A proline lodged within a helix marks this site on SarZ, a bacterial HTH-type transcriptional regulator. Beyond it runs a strip of leucines and alanines, bordered by lysines and a short loop.

Target sequence: MKLDDILGFKLYKVTSLLKGQIFHQFFESGIDINFEQWIILNRLWDEDGLVQNDLLQKTMQTKGNLARTLKKMSEEGLINKKENEEDQRSARIFLTKKGQQLKTKLRPIALKKLAHATDGISANELKIVHRVLEQMAENLKRG

The starting design, a 92-residue minibinder: QSEDEQFFELYDILDDYFEEKGIENEEDFELMILYFISFNDNDGNEQGLASFIEVLEDFGEDAEEIFEIMLEFVDPEDREIFRDAFEEVFGQ

Nothing here is measured: structures and outcomes alike are computed predictions. Each mutant is compared with the baseline, the best design so far. Substitutions are always in the binder, and residues numbered above 100 always belong to the target.

## Mutant 1

We change glutamate 26, near the target's like-charged Asp46, to arginine, and glutamate 54, hydrogen-bonded to Asn124, to tyrosine. Introduced into this binder, the pair is a predicted setback for binding. Tyr54 lies against Ala123, Asn124 and Lys127 without the hydrogen bond, while Arg26 approaches Arg107, probably trading one repulsion for another.

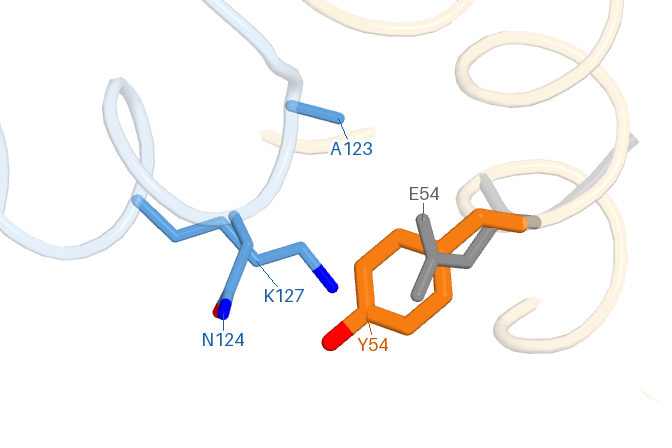
Glutamate 54 (gray) to tyrosine (orange), with target Ala123, Asn124 and Lys127 (blue). Each close-up shows one of several predicted models, with close polar atoms joined by dashes; the description keeps to bonds found in a majority of the models.

## Mutant 2

Aspartate 12, on Thr104, becomes leucine; leucine 31, on Leu126 and Lys127, isoleucine; leucine 34, on Leu111, Leu114 and Ala115, tyrosine; and glutamate 54, bonded to Asn124, lysine. Predicted binding afterwards: greatly reduced. No reliable complex emerges, so contacts cannot explain why.

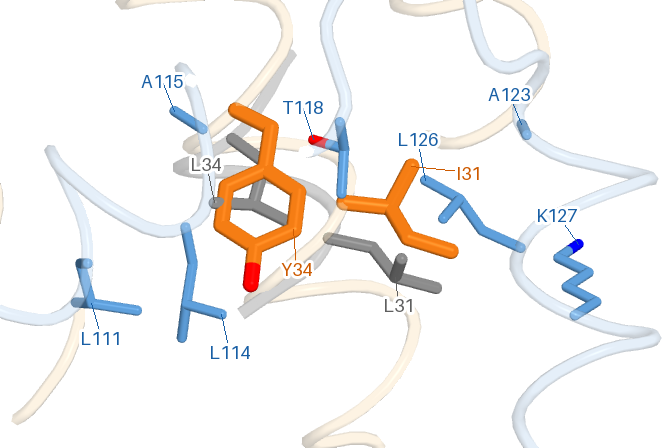
Leucine 34 to tyrosine and leucine 31 to isoleucine, with target Leu114 and Leu126.

## Mutant 3

Tyrosine 11, spanning Thr104, Arg107, Pro108 and Leu111, becomes isoleucine, and aspartate 12, on Thr104, tyrosine. Glutamate 26, near target Asp46, becomes lysine, and glutamate 30, touching Leu114 and hydrogen-bonded to His130, leucine. Here the substitutions sharply lower predicted binding. The binder's placement is uncertain, plausibly because a broad ring and a hydrogen bond vanish together.

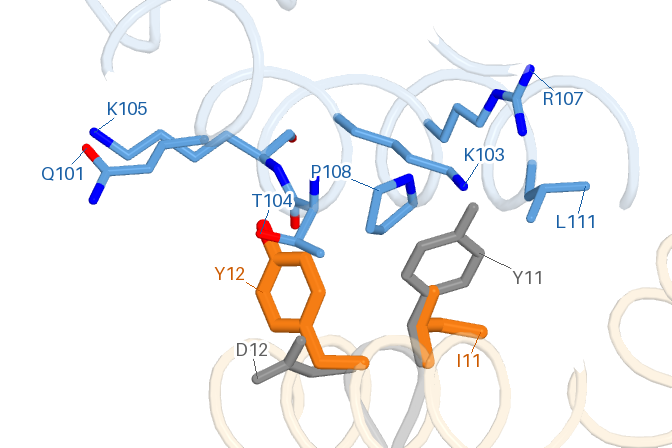
Tyrosine 11 to isoleucine and aspartate 12 to tyrosine, overlaid on the earlier pose by target Thr104 and Pro108.

## Mutant 4

Aspartates 4 and 58, salt-bridged to Lys112 and Lys127, become tryptophan and tyrosine respectively. Aspartate 28, grazing Lys127, and leucine 34, on the leucine strip, both become asparagine. Modelled binding is far down against the baseline. No dependable arrangement appears, perhaps because two charge pairs go while a hydrophobic contact turns polar.

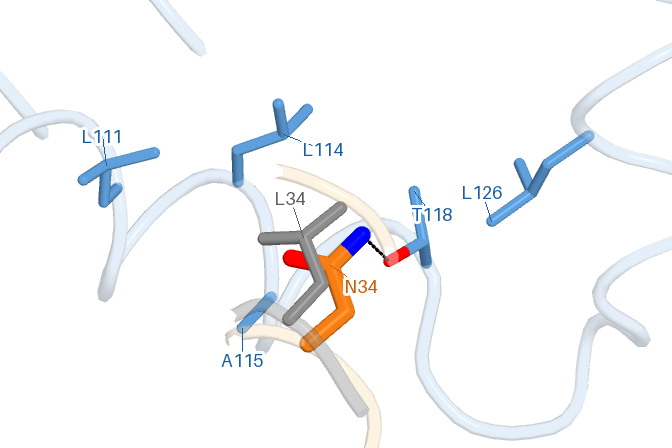
Leucine 34 to asparagine, with target Leu111, Leu114 and Ala115.

## Mutant 5

We change aspartate 12, on Thr104, to histidine, and isoleucine 37, on Lys112 and Ala115, to tyrosine. The predicted interaction suffers badly. The geometry is unresolved, though a ring may be too bulky so near Ala115.

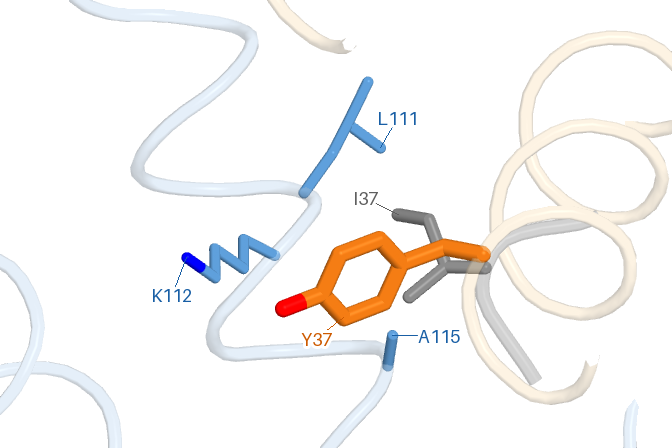
Isoleucine 37 to tyrosine, with target Leu111, Lys112 and Ala115.

## Mutant 6

Glutamate 26, near target Asp46, becomes glutamine, and leucine 34, on Leu111, Leu114 and Ala115, alanine. Together they are a large setback for predicted binding. Gln26 has no lasting partner, and Ala34 reaches only Ala115. The His130 bond and binder Asp41's bridge to Lys112 disappear, although binder Ser38 and Asn42 gain bonds to Asp119. Alanine probably leaves the strip underfilled.

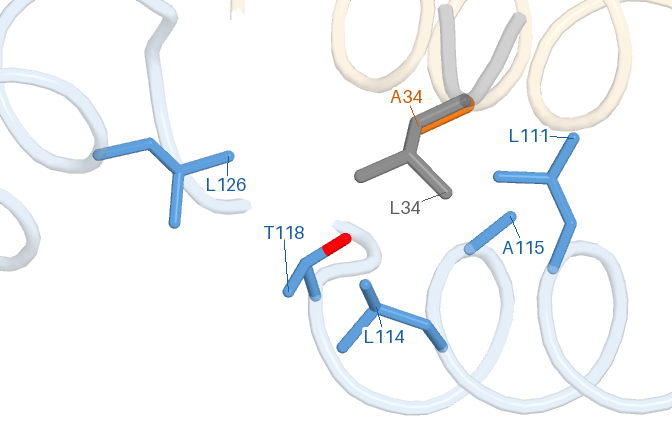
Leucine 34 to alanine, with target Leu111, Leu114 and Ala115.

## Mutant 7

Phenylalanine 8, on Pro108 and Ile109, becomes tyrosine; glutamate 30, bonded to His130, glutamine; isoleucine 33, on Leu111, valine; and serine 51, skimming Ser122 and Ala123, arginine. Expected binding after these changes: much reduced. Without a trustworthy structure, no single cause stands out.

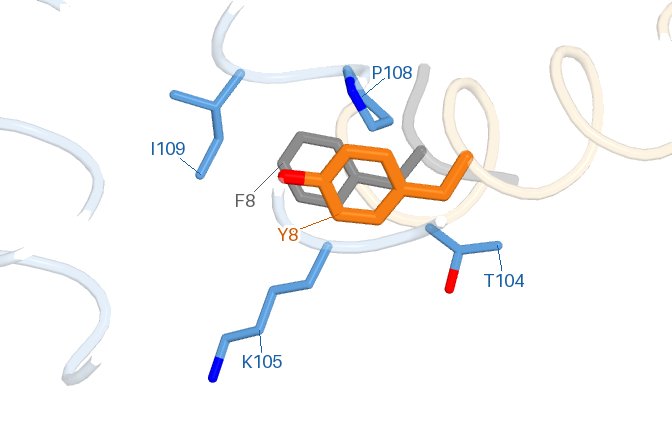
Phenylalanine 8 to tyrosine, with target Pro108 and Ile109.

## Mutant 8

We change phenylalanine 8, on Pro108 and Ile109, to serine, and aspartate 12, on Thr104, to glycine. Here the pair raises predicted binding, and both substitutions enter the baseline. Ser8 hydrogen-bonds to the backbone of Thr104, a residue Gly12 hardly reaches. Smaller side chains may let the binder's first helix settle more comfortably.

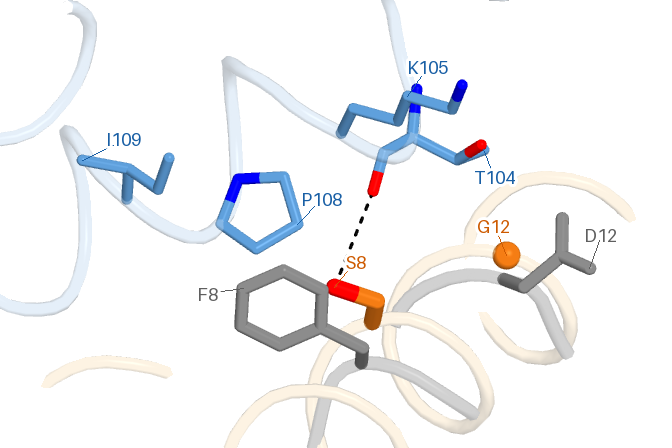
Phenylalanine 8 to serine and aspartate 12 to glycine, with target Thr104 and Pro108.

## Mutant 9

Glutamate 30, which meets Leu114 and His130, becomes aspartate, and isoleucine 33, on Leu111, methionine. Computed binding is down against the baseline. Asp30 touches Leu111 instead of its former partners, and Met33 only brushes Leu111. Aspartate keeps the charge but seems too short to reach His130.

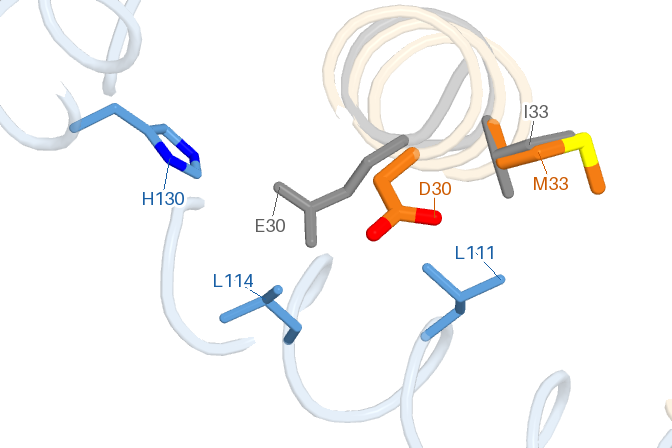
Glutamate 30 to aspartate and isoleucine 33 to methionine, with target Leu111 and His130.

## Mutant 10

Glutamate 27, on His130 near Glu134, becomes methionine, and aspartate 41, bridged to Lys112, glutamine. Glutamates 30 and 54, bonded to His130 and Asn124, become leucine and phenylalanine respectively. The modelled interaction suffers heavily. Met27 still meets His130 and Phe54 covers Ala123 and Asn124, but Leu30 and Gln41 make scant contact. Losing three polar links likely outweighs binder Asn42's new bond to Asp119.

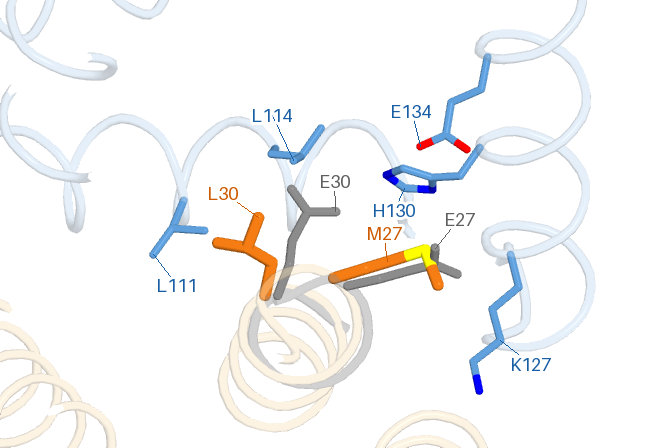
Glutamate 27 to methionine and glutamate 30 to leucine, with target His130 and Glu134.

## Mutant 11

We change aspartate 15, bridged to Lys103, to lysine, and leucine 34, on the strip, to tyrosine. In this binder they are a severe predicted setback. No convincing complex forms; repulsion from Lys103 and crowding by the ring are both plausible.

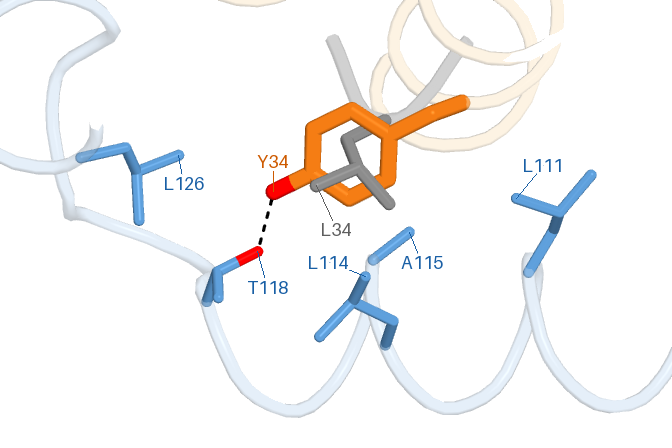
Leucine 34 to tyrosine, with target Leu111, Leu114 and Ala115.

## Mutant 12

Leucine 34, on Leu111, Leu114 and Ala115, becomes isoleucine, and serine 51, skimming Ser122 and Ala123, asparagine. Predicted binding afterwards: about unchanged, so the baseline stays. Ile34 keeps Leu114 and Ala115, and Asn51 bonds to the Ala123 backbone, but binder Asp41 loses its salt bridge. Gains and losses may cancel.

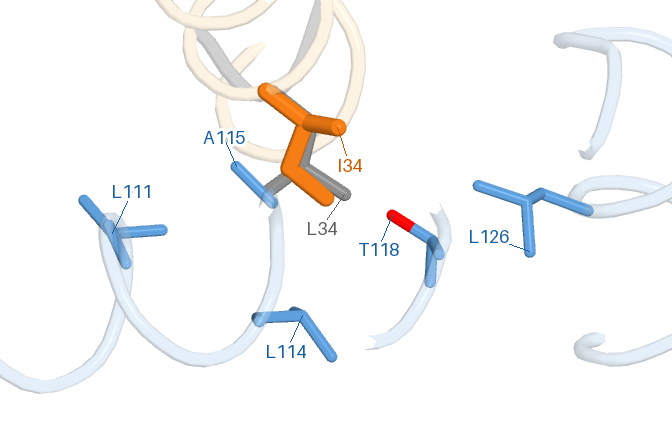
Leucine 34 to isoleucine, with target Leu114 and Ala115.

## Mutant 13

Aspartate 4, now only grazing Lys112, becomes serine, and phenylalanine 7, on Pro108 and Lys112, leucine. Glutamate 30, bonded to His130, and leucine 34, on the strip, both become aspartate. Here predicted binding falls steeply. The binder finds no definite position; burying a carboxylate among leucines is one likely cost.

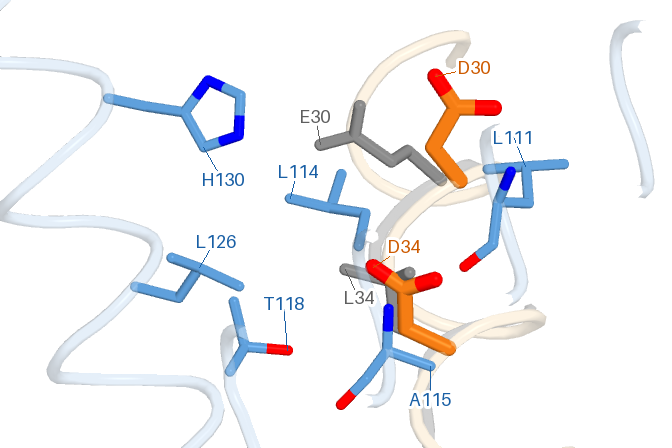
Leucine 34 and glutamate 30 to aspartate, overlaid on the earlier pose by target Leu114 and His130.

## Mutant 14

We change serine 51, skimming Ser122 and Ala123, to glutamate, and leucine 71, with no consistent target contact, to tyrosine. Modelled binding is up against the baseline, and both are kept. Glu51 rests on Ser122 and bonds to the Ala123 backbone, while binder Leu34 loses Leu111. The longer side chain probably helps, though asparagine bonded there too without a net gain, and Tyr71, still unengaged, could act indirectly.

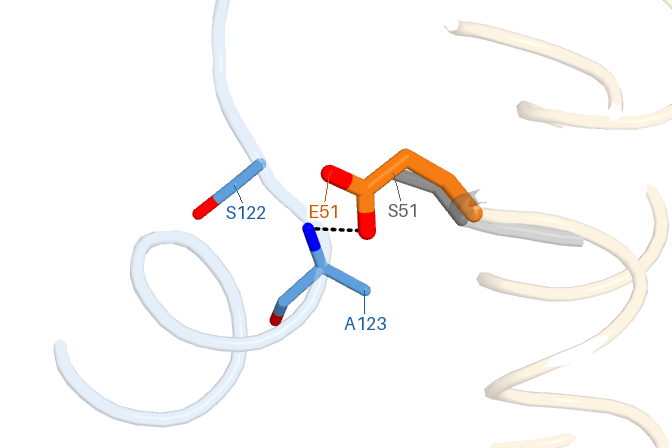
Serine 51 to glutamate, with target Ser122 and Ala123.

## Mutant 15

Glutamate 26, now without a stable partner, becomes aspartate; glutamate 27, on His130 near Glu134, leucine; isoleucine 33, on Leu111, methionine; and leucine 34, on Leu114 and Ala115, isoleucine. The predicted interaction benefits, and all four carry forward. Their packing partners persist, and binder Ile37 gains Leu111. Relief of repulsion from Glu134 may contribute, but no substitution is tested alone.

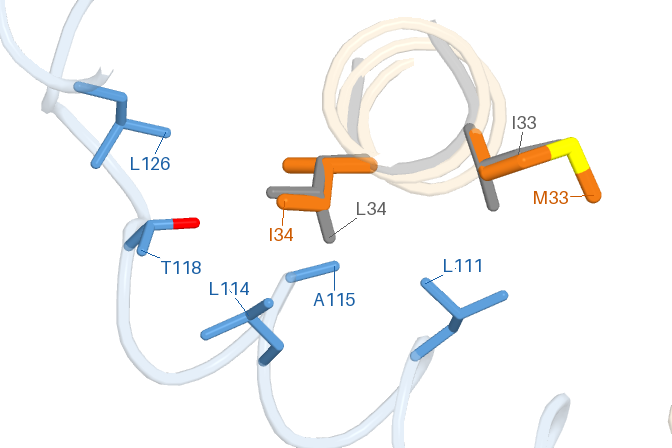
Leucine 34 to isoleucine and isoleucine 33 to methionine, with target Leu111, Leu114 and Ala115.

## Mutant 16

We change isoleucine 34, on Leu114 and Ala115, to methionine, and aspartate 58, bridged to Lys127, to leucine. Together they are a setback for computed binding. Met34 extends to Thr118, Leu58 scarcely meets Lys127, and binder Asp28 takes over the bridge. Binder Glu30 loses its His130 bond, suggesting that the helix shifts.

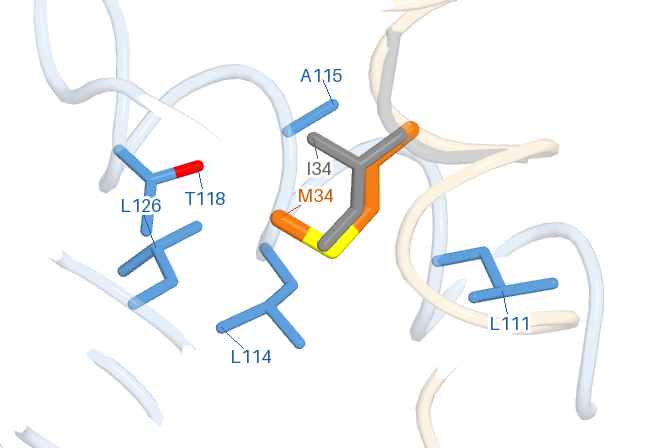
Isoleucine 34 to methionine, with target Leu114, Ala115 and Thr118.

## Mutant 17

Leucine 31, on Leu126 and Lys127, becomes glutamine, and isoleucine 34, on Leu114 and Ala115, tyrosine. Expected binding afterwards: greatly reduced. Gln31 keeps both neighbours and Tyr34 adds Leu111 and Leu126, yet binder Ser8 loses its Thr104 bond, and binder Glu30 loses Leu114 and His130. The ring may wedge the surfaces apart.

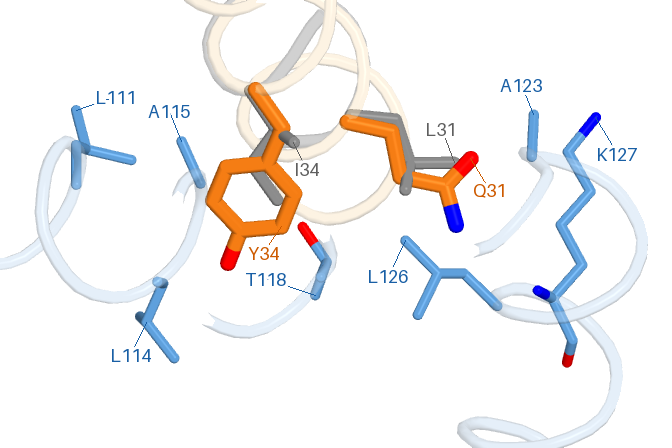
Isoleucine 34 to tyrosine and leucine 31 to glutamine, with target Leu114, Leu126 and Lys127.

## What the predictions favor

The best design is mutant 15, which inherits the substitutions of mutants 8 and 14. Its interface is confidently modelled, and its predicted binding is far better than the starting design's.

Final sequence: QSEDEQFSELYGILDDYFEEKGIENDLDFELMMIYFISFNDNDGNEQGLAEFIEVLEDFGEDAEEIFEIMYEFVDPEDREIFRDAFEEVFGQ

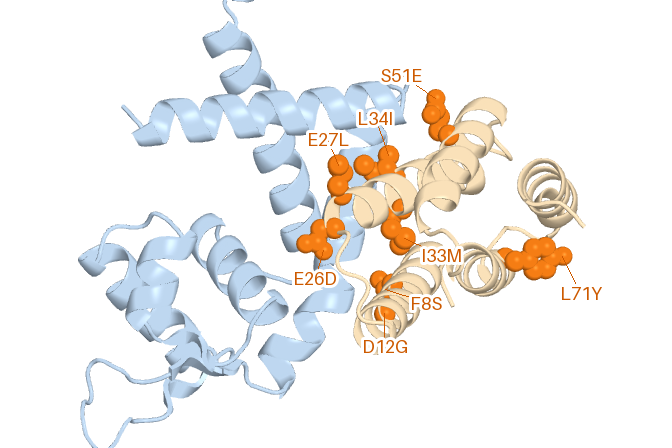
The final complex, with the target pale blue, the binder pale orange and side chains changed from the start as orange spheres.

The predictions favor a hydrophobic centre on the binder's second helix, with Leu31, Met33, Ile34 and Ile37 covering the target from Leu111 to Ala115 and at Leu126. Position 34 suits leucine or isoleucine. On the first helix, Phe7 and Tyr11 lie against Pro108, and small residues at 8 and 12 do well together. Binder Tyr35 and Glu51 hydrogen-bond to the target backbone around the loop.

At the rim, the favored design pairs aspartates 4, 15, 41 and 58 with target lysines, keeps glutamates 30 and 54 for His130 and Asn124, and leaves position 27 uncharged. Because substitutions always come in groups, the cautions are inferences: avoid tiny, polar or aromatic residues at 34, avoid shortening or neutralizing Glu30, and avoid trading the rim's salt bridges and hydrogen bonds for hydrophobic bulk.